# Replacements in a minibinder against a cyclophilin TM1367-like protein

The target is an archaeal cyclophilin TM1367-like domain-containing protein.

Target sequence: MSKLKITFKGLGDVLVEVYSNKEEIVDKIISSIPLELSAKLWGGEVYVELPADLDIVCKGEREYVEIGEVAYAPSFRSICIYFNTTPRTYYSDKIRAEETVEVLGKVIKGIDLLSKVKPGCKVKIEHLKD

Starting binder sequence: MLAVFLDIAEARSEEEAEKIAEKVQKIIDSLGLDFTAVVYQSPRDPNLWTVYAELLAPPSEVRRRKEAGEFEEIMKALRRLLNQ

Modelled complex:
């Protein structure tokens, strides 16, 4: 299974394990993104907007996600990383995405960095294939 | 730690939302609450900014306070006092 290395400038790296059934979608997304992205925050979610006209077909969209999961959000064309509950979660302990998302993988290292990310932090995503 | 967000108000710009958040924080402080006023832009609507009262607490504390109805009471009180 491949990995993503997500570098937050000035903070460090987060390592993501890609789910085996999501390798094709991840490969399509990563091959189309620019070298440098910019972080945004929405409660316990860090997300980066993807530029341009990506044509990503989602088949396993979910409303609820788990701590450390990484997803593609078609409604706002973003890669999302969840490290805590979101504003749409209300006061539940089940993390609720802003809208349905395609879950791609899970953070296996560096999750504690995510709470330190500020808006505008420069982000780089690298696909590490075996 | 689990984050709790109570929806208090909406605005159409970051500047407007931050001003509302300042007012909400003053009300929070006057009531002695353990929340912080925060602002987030909607991921889907860039012109929508929402002011939340945010609490970070252990999951067991969140569950206890939720079951006691505390979050609903606080949310309603903050909304009411903001609109006076």
């Amino acid at each position: 299974m491949s990995k993503l290395k997500i570098t937050f400038k000035g903070l460090g790296d987060v390592l993501v394990e890609v789910y085996s059934n999501k390798e094709e979608i991840v490969d399509k997304i990563i091959s189309s993104i620019p070298l440098e992205l910019s972080a945004k925050l929405w409660g316990g979610e860090v997300y980066v907007e993807l530029p341009a006209d990506l044509d990503i077909v989602c088949k396993g969209e979910r409303e609820y996600v788990e701590i450390g999961e990484v997803a593609y959000a078609p409604s706002f064309r973003s890669i999302c990383i969840y490290f805590n509950t979101t504003p749409r979660t209300y006061y539940s302990d089940k993390i609720r995405a802003e809208e349905t998302v395609e879950v791609l993988g899970k953070v296996i290292k560096g999750i504690d960095l995510l709470s330190k990310v500020k808006p505008g932090c420069k982000v780089k995503i690298e696909h590490l294939k075996d | 730690m689990l984050a709790v967000f109570l929806d208090i108000a909406e605005a159409r710009s970051e500047e407007e939302a931050e001003k509302i958040a300042e007012k909400v924080q003053k009300i929070i402080d006057s009531l002695g609450l353990d929340f912080t006023a925060v602002v987030y832009q909607s991921p889907r609507d860039p012109n929508l900014w929402t002011v939340y009262a945010e609490l970070l607490a252990p999951p067991s504390e969140v569950r206890r306070r939720k079951e006691a109805g505390e979050f609903e009471e606080i949310m309603k009180a903050l909304r009411r006092l903001l609109n006076q």

All structures and effects on binding described here are computed by a model, not measured.

## p.Val4Gln/p.Leu56Thr

Binder Val4 rests against target Tyr91, and binder Leu56 grazes target Asn84. What happens if both turn polar?

Predicted binding is essentially unchanged. Gln4 still meets target Tyr91 and hydrogen-bonds to its backbone and that of Ser92, while Thr56 makes no lasting contact. The new bonds may merely repay the cost of shedding water. Only improvements are carried forward, so the start remains the running best.

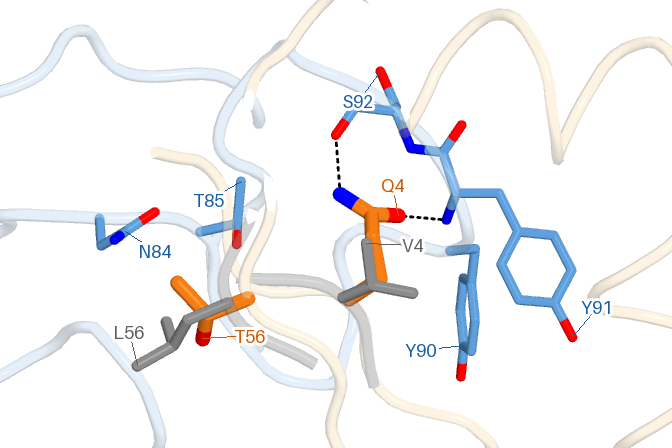
The p.Val4Gln/p.Leu56Thr sites, with old side chains gray, new ones orange, and target residues including Asn84, Tyr91 and Ser92 blue. Throughout, dashed lines are the polar contacts of just the one model drawn; the discussion ignores those that don't recur across predictions.

## p.Leu2Ile/p.Tyr40His

Can isoleucine stand in for binder Leu2, beside target Asp93, and histidine for binder Tyr40, which lies across target Leu41, Trp42 and Gly43?

The pair is predicted to be damaging. Ile2 keeps its partner. His40 touches target Trp42, Gly43 and Pro87 and hydrogen-bonds to the Gly43 backbone, but gives up Leu41. The binder also loses backbone hydrogen bonds to target Asn84, and either loss could be responsible.

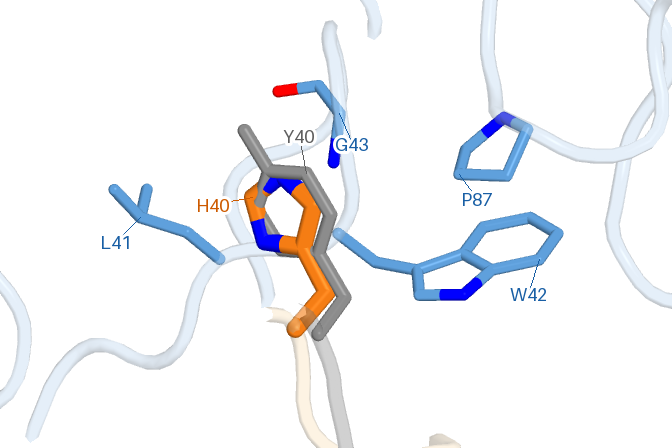
The p.Tyr40His site beside target Leu41, Trp42, Gly43 and Pro87.

## p.Val4Phe/p.Tyr40Ser

What if binder Val4, against target Tyr91, grows a ring while binder Tyr40, over target Leu41 to Gly43, loses one?

Predicted binding is reduced. Phe4 only brushes target Thr85, and binder Leu6 and Phe71 leave target Tyr91. Ser40 touches target Trp42 and bonds to the Gly43 backbone, and binder Gln41 gains contacts, but these apparently cannot offset the lost packing.

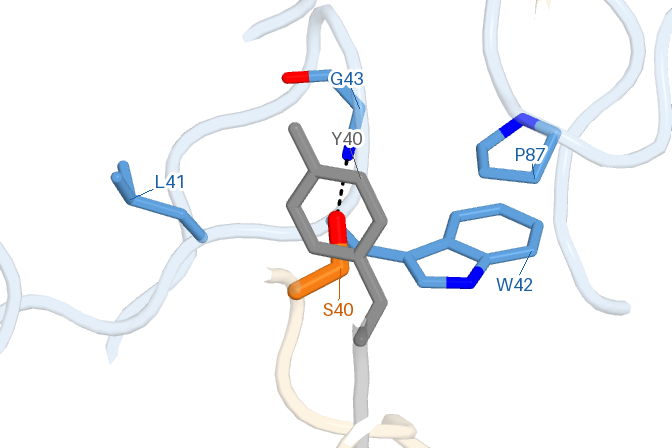
The p.Tyr40Ser site with target Leu41, Trp42 and Gly43.

## p.Arg44Leu/p.Pro46Lys

In a binder loop, Arg44 touches target Glu98 and forms a salt bridge with Glu99, while binder Pro46 has no stable partner. How do leucine and lysine fare in their places?

This trial is predicted to be advantageous and becomes the running best. Leu44 lies against target Ser75, Phe76, Glu98 and Glu99. Lys46 forms a salt bridge with target Glu49, despite the like charge of target Lys40 nearby. The gain may come from nonpolar packing, the new charge pair, or both.

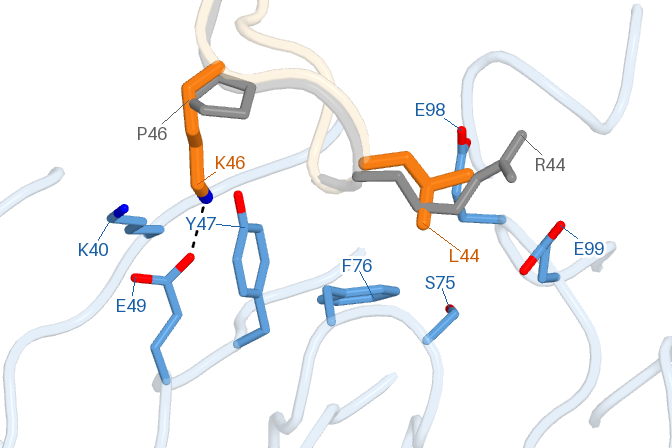
The p.Arg44Leu/p.Pro46Lys sites among target Lys40, Glu49, Phe76 and Glu99.

## p.Ala3Leu/p.Ser42Glu

Binder Ala3, in the first strand, makes backbone hydrogen bonds to target Asn84 and Thr85, and binder Ser42 skims target Glu98. What do longer side chains do here?

Predicted binding is improved, and both replacements are kept. Leu3 retains the backbone bonds and leans on target Asn84, while Glu42 hydrogen-bonds to target Trp42. Binder Phe5 also gains a backbone bond with target Tyr90. Together these seem to outweigh some packing lost by binder Leu2 and Leu44.

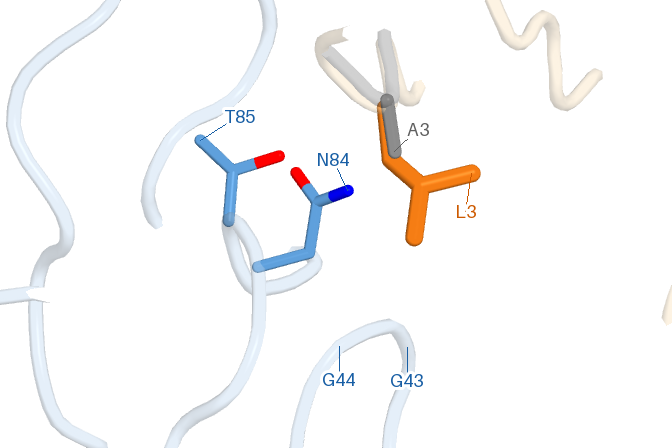
The p.Ala3Leu site next to target Asn84 and Thr85.

## p.Lys66Phe/p.Phe71Met

Binder Lys66 and Phe71 reach target Tyr91 from separate helices. Does it matter if the first becomes aromatic and the second a flexible methionine?

The pair is predicted to be tolerated, without gain. Phe66 touches target Tyr91, Met71 has no lasting contact, and the backbone bond to target Tyr90 disappears. One ring may roughly compensate for the other.

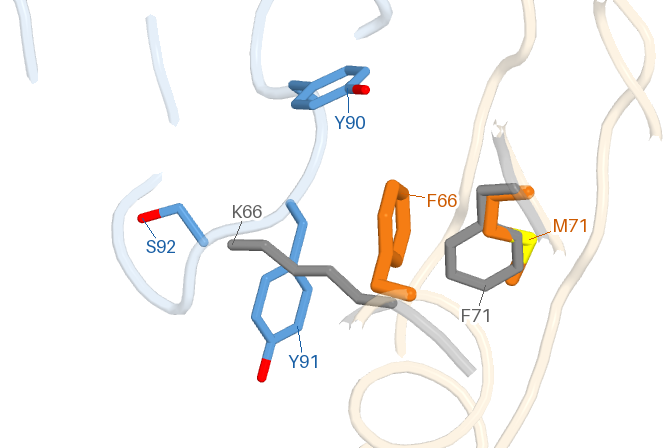
The p.Lys66Phe/p.Phe71Met sites around target Tyr91.

## p.Tyr40Ser/p.Tyr52Phe

Binder Tyr40 covers target Leu41 to Gly43, and binder Tyr52 sits on target Pro87. What follows when the first loses its ring and the second its hydroxyl?

Predicted binding is sharply reduced. Phe52 still meets target Pro87, but Ser40 hardly reaches target Leu41 and Trp42, and binder Glu42 loses its hydrogen bond. The missing ring is the likelier cause, though this trial does not isolate it.

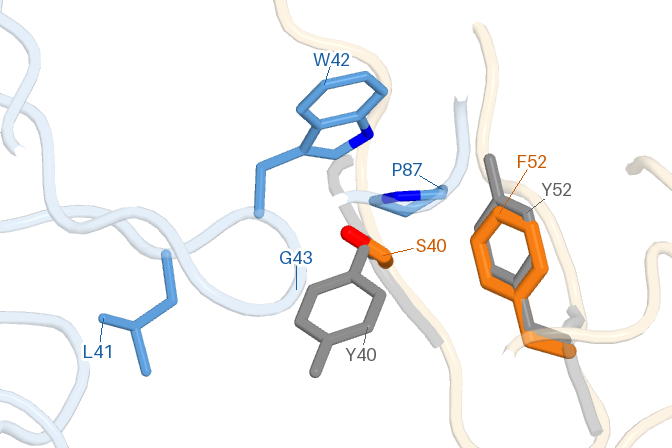
The p.Tyr40Ser/p.Tyr52Phe sites with target Leu41, Trp42 and Pro87.

## p.Lys66Ala/p.Met75Lys

Suppose binder Lys66, against target Tyr91, shrinks to alanine, and binder Met75, with no regular contact, becomes lysine. Which way does the prediction move?

The pair is predicted to be advantageous and joins the running best. Ala66 still touches target Tyr91, Lys75 grazes it, and binder Val62 now reaches it, although the backbone bond to target Tyr90 is lost. The helices may fit more closely around the ring, but neither replacement can be credited alone.

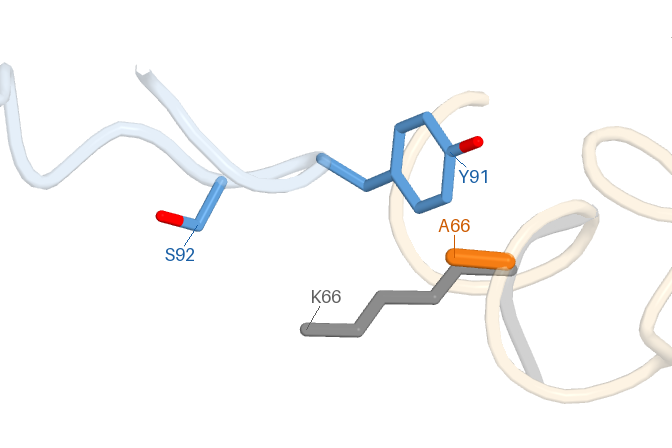
The p.Lys66Ala site near target Tyr91 and Ser92.

## p.Leu2Trp/p.Phe5Met

Binder Leu2 contacts target Ser92 and Asp93, and binder Phe5 nestles among target Gly43, Thr86 and Pro87. Do tryptophan and methionine, respectively, suit these spots?

Predicted binding is reduced. Trp2 adds target Thr85 and Tyr91, and Met5 keeps the old partners. However, target Tyr91 loses its contact with binder Leu6 and its hydrogen bond with binder Glu72, which suggests a disturbed fit.

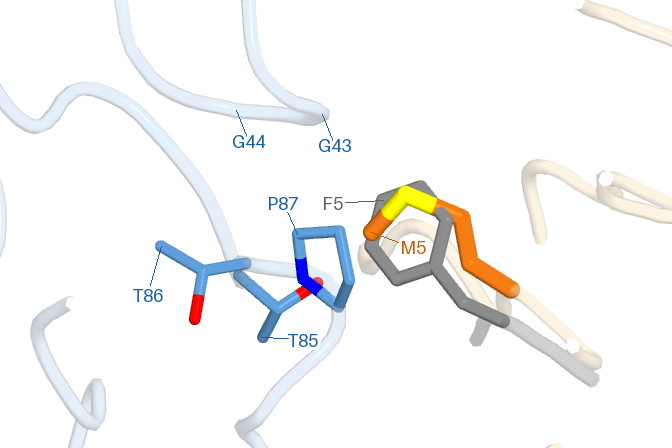
The p.Phe5Met site among target Gly43, Thr86 and Pro87.

## p.Leu2Ala/p.Glu42Asn

What about shortening both binder Leu2, on target Ser92 and Asp93, and binder Glu42, bonded to target Trp42?

This is predicted to be tolerated, and the running best stands. Ala2 keeps only target Asp93, and Asn42 has no stable partner. Neither original side chain seems essential, though shifted packing by binder Phe5 and Leu44 may compensate.

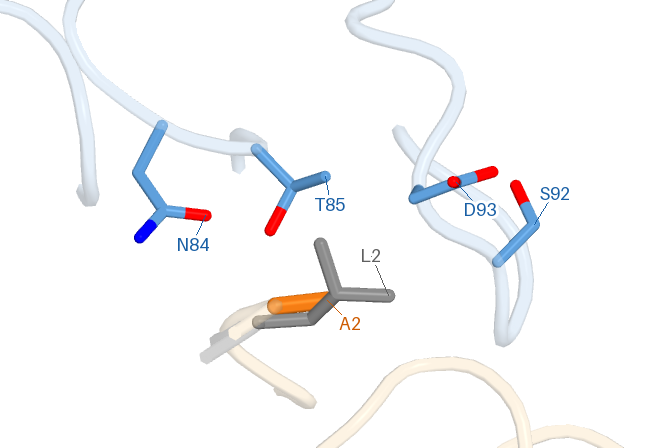
The p.Leu2Ala site beside target Ser92 and Asp93.

## p.Leu3Thr/p.Glu42Tyr

Binder Leu3 leans on target Asn84, and binder Glu42 bonds to target Trp42. How do a branched threonine and an aromatic tyrosine compare?

They are predicted to be damaging together. Thr3 keeps the backbone bonds but loses the packing, and Tyr42 rests on target Trp42 without a hydrogen bond. Since losing that bond is tolerated in the previous trial, threonine or the tyrosine's bulk seems more suspect.

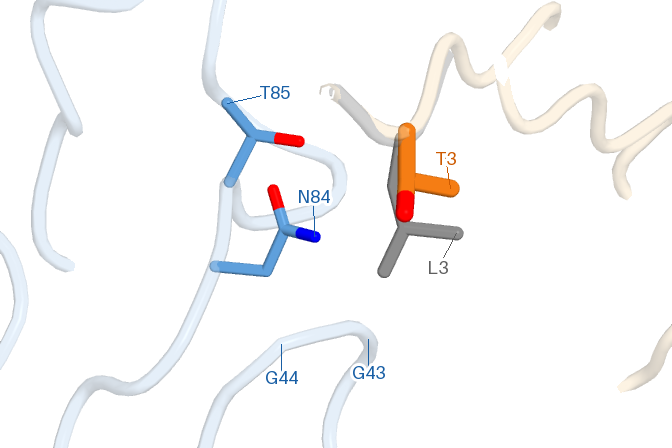
The p.Leu3Thr site with target Asn84 and Thr85.

## p.Met1Arg/p.Leu3Met

Binder Met1 and Leu3 both make backbone hydrogen bonds to target Asn84. What changes with arginine and methionine there?

Predicted binding is about the same. The backbone bonds persist, and Met3 touches target Gly43 and Asn84. Methionine plausibly does leucine's nonpolar job, while position 1 appears to work through its backbone.

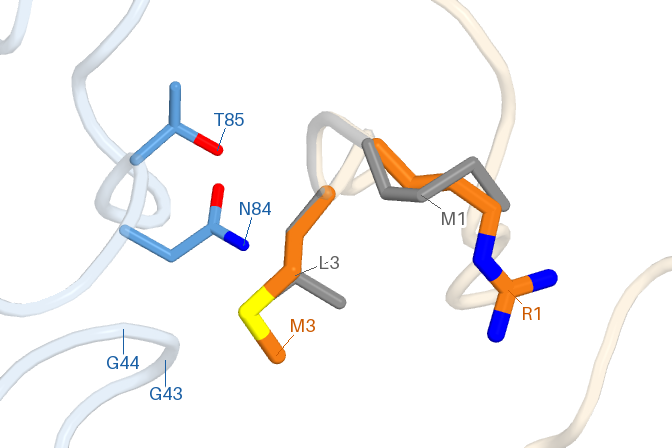
The p.Met1Arg/p.Leu3Met sites near target Gly43, Asn84 and Thr85.

## p.Ser30Gly/p.Ala77Thr

Binder Ser30 and Ala77 lie in helices and make no sustained target contact. Do residues less inclined to form helices make a difference?

The replacements are predicted to be tolerated but are not kept. Neither new residue engages the target, which probably explains the indifference.

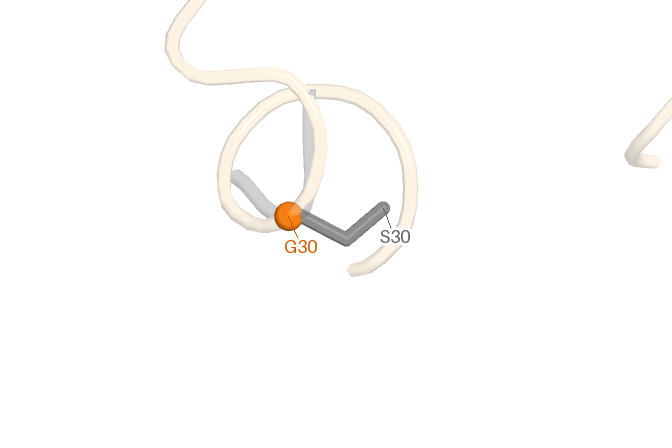
The p.Ser30Gly site, with no target residue near enough to draw.

## p.Tyr40Leu/p.Pro43Ile

Binder Tyr40 spans target Leu41 to Gly43, and binder Pro43 sits among target Trp42, Tyr47, Phe76 and Glu98. Can branched nonpolar side chains take over?

Predicted binding is greatly reduced. Leu40 retains only target Trp42, while Ile43 keeps all of proline's partners. Nonpolar character alone seems insufficient: the flat ring, proline's rigidity, or both may matter.

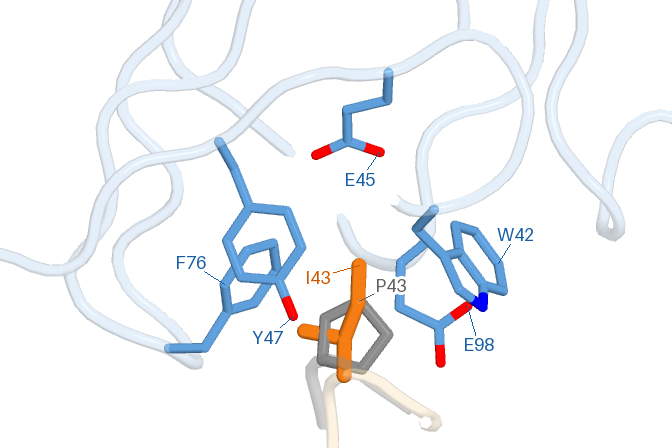
The p.Pro43Ile site among target Trp42, Tyr47, Phe76 and Glu98.

## p.Leu3Pro/p.Glu42Ser

What if proline replaces binder Leu3, backbone-bonded to target Asn84 and Thr85, while binder Glu42, bonded to target Trp42, reverts to serine?

The pair is predicted to be severely damaging. Pro3 touches target Asn84 but loses the backbone bonds, and Ser42 makes no lasting contact. Proline lacks an amide hydrogen and fits strands poorly, making it the probable cause.

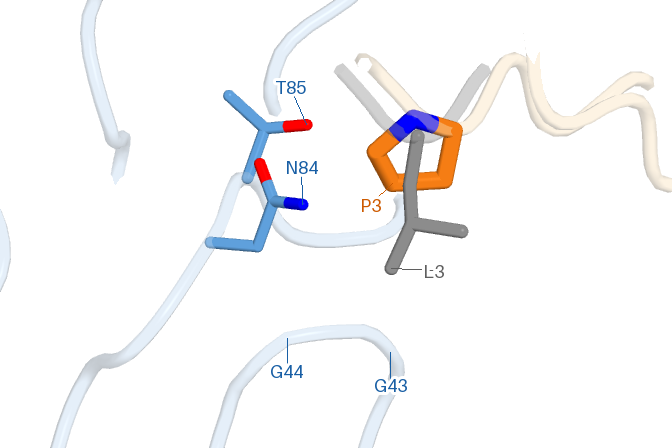
The p.Leu3Pro site beside target Asn84 and Thr85.

## p.Met1Ala/p.Phe5Val

Binder Met1 bonds to target Asn84, and binder Phe5 meets target Gly43, Thr86 and Pro87. How do smaller side chains perform?

Predicted binding is reduced. Ala1 preserves the backbone bond, but Val5 reaches only target Pro87. Valine is probably too short to fill the ring's space.

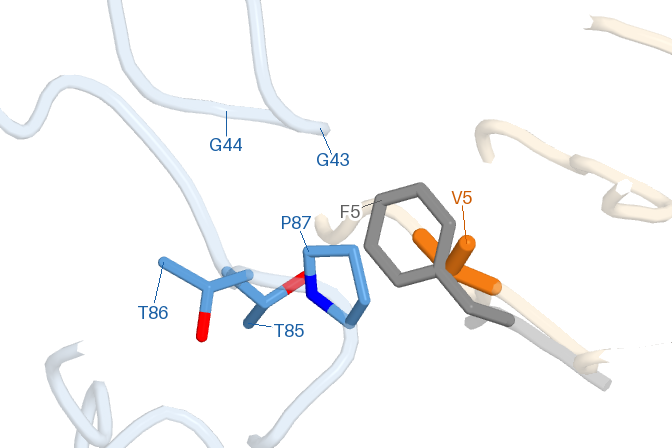
The p.Phe5Val site with target Gly43, Thr86 and Pro87.

## p.Tyr40Thr/p.Ala66Trp

What comes of threonine for binder Tyr40, across target Leu41 to Gly43, with tryptophan for binder Ala66, against target Tyr91?

This trial is predicted to be strongly damaging. Thr40 holds only target Trp42. Trp66 touches target Tyr91, but binder Glu72 loses its hydrogen bond there. The result fits the other losses of binder Tyr40, though tryptophan may add crowding.

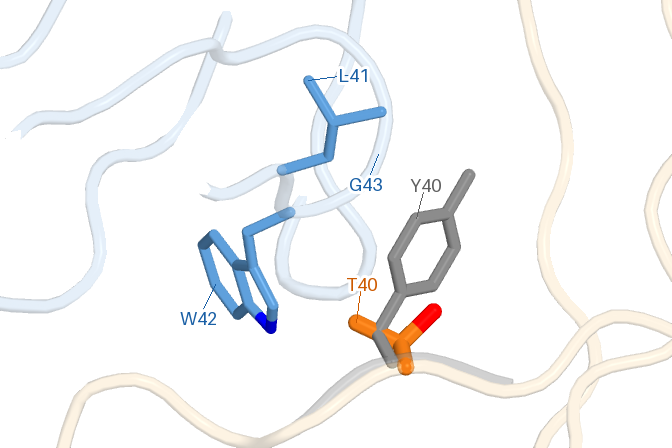
The p.Tyr40Thr site beside target Leu41, Trp42 and Gly43.

## p.Pro43Arg/p.Val62Gln

Binder Pro43 occupies the aromatic patch beside target Glu98, and binder Val62 touches target Tyr91. What do a charged arginine and a polar glutamine bring?

Predicted binding is greatly reduced. The binder cannot be placed reliably, so contacts offer no explanation.

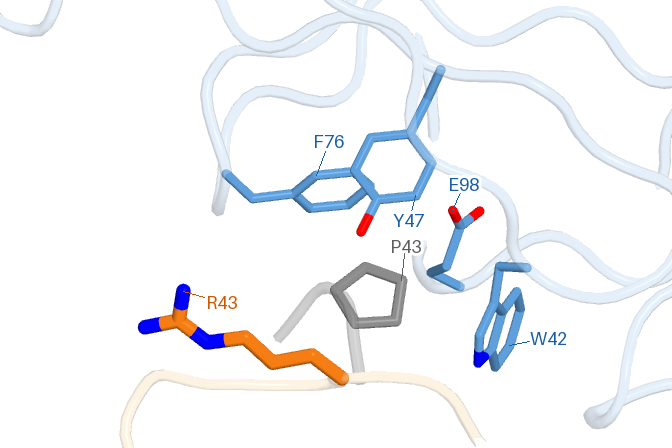
The p.Pro43Arg variant laid onto the running best's pose, with target Trp42, Tyr47, Phe76 and Glu98.

## What the predictions favor

The overall best carries p.Ala3Leu/p.Ser42Glu/p.Arg44Leu/p.Pro46Lys/p.Lys66Ala/p.Met75Lys. Its predicted binding is greatly improved over the start, and its interface is modelled with confidence.

Final binder sequence: MLLVFLDIAEARSEEEAEKIAEKVQKIIDSLGLDFTAVVYQEPLDKNLWTVYAELLAPPSEVRRRAEAGEFEEIKKALRRLLNQ

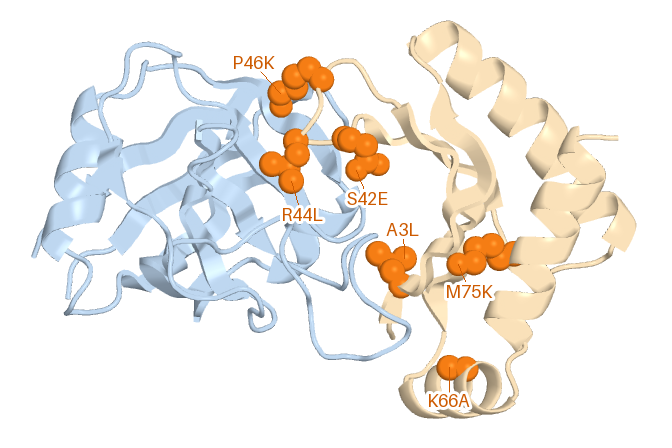
The final complex, with the target pale blue, the binder pale orange, and side chains that differ from the start as orange spheres.

Because the replacements come in pairs, preferences at single positions are inferences. In the binder's first strand, the predictions favor a backbone bonded to target Asn84 and Thr85, with leucine or methionine at position 3 and phenylalanine at 5. Around target Trp42, they favor binder Tyr40 and Pro43, followed by a leucine at 44 against target Phe76 and a lysine at 46 near target Glu49. Target Tyr91 is best served by a nonpolar cradle of binder Val4, Leu6, Val62, Ala66 and Phe71, plus a hydrogen bond from binder Glu72.

Binder positions 1, 2 and 42 allow some variation. The predictions argue against proline at 3, giving up the rings at 5 and 40, or replacing proline at 43.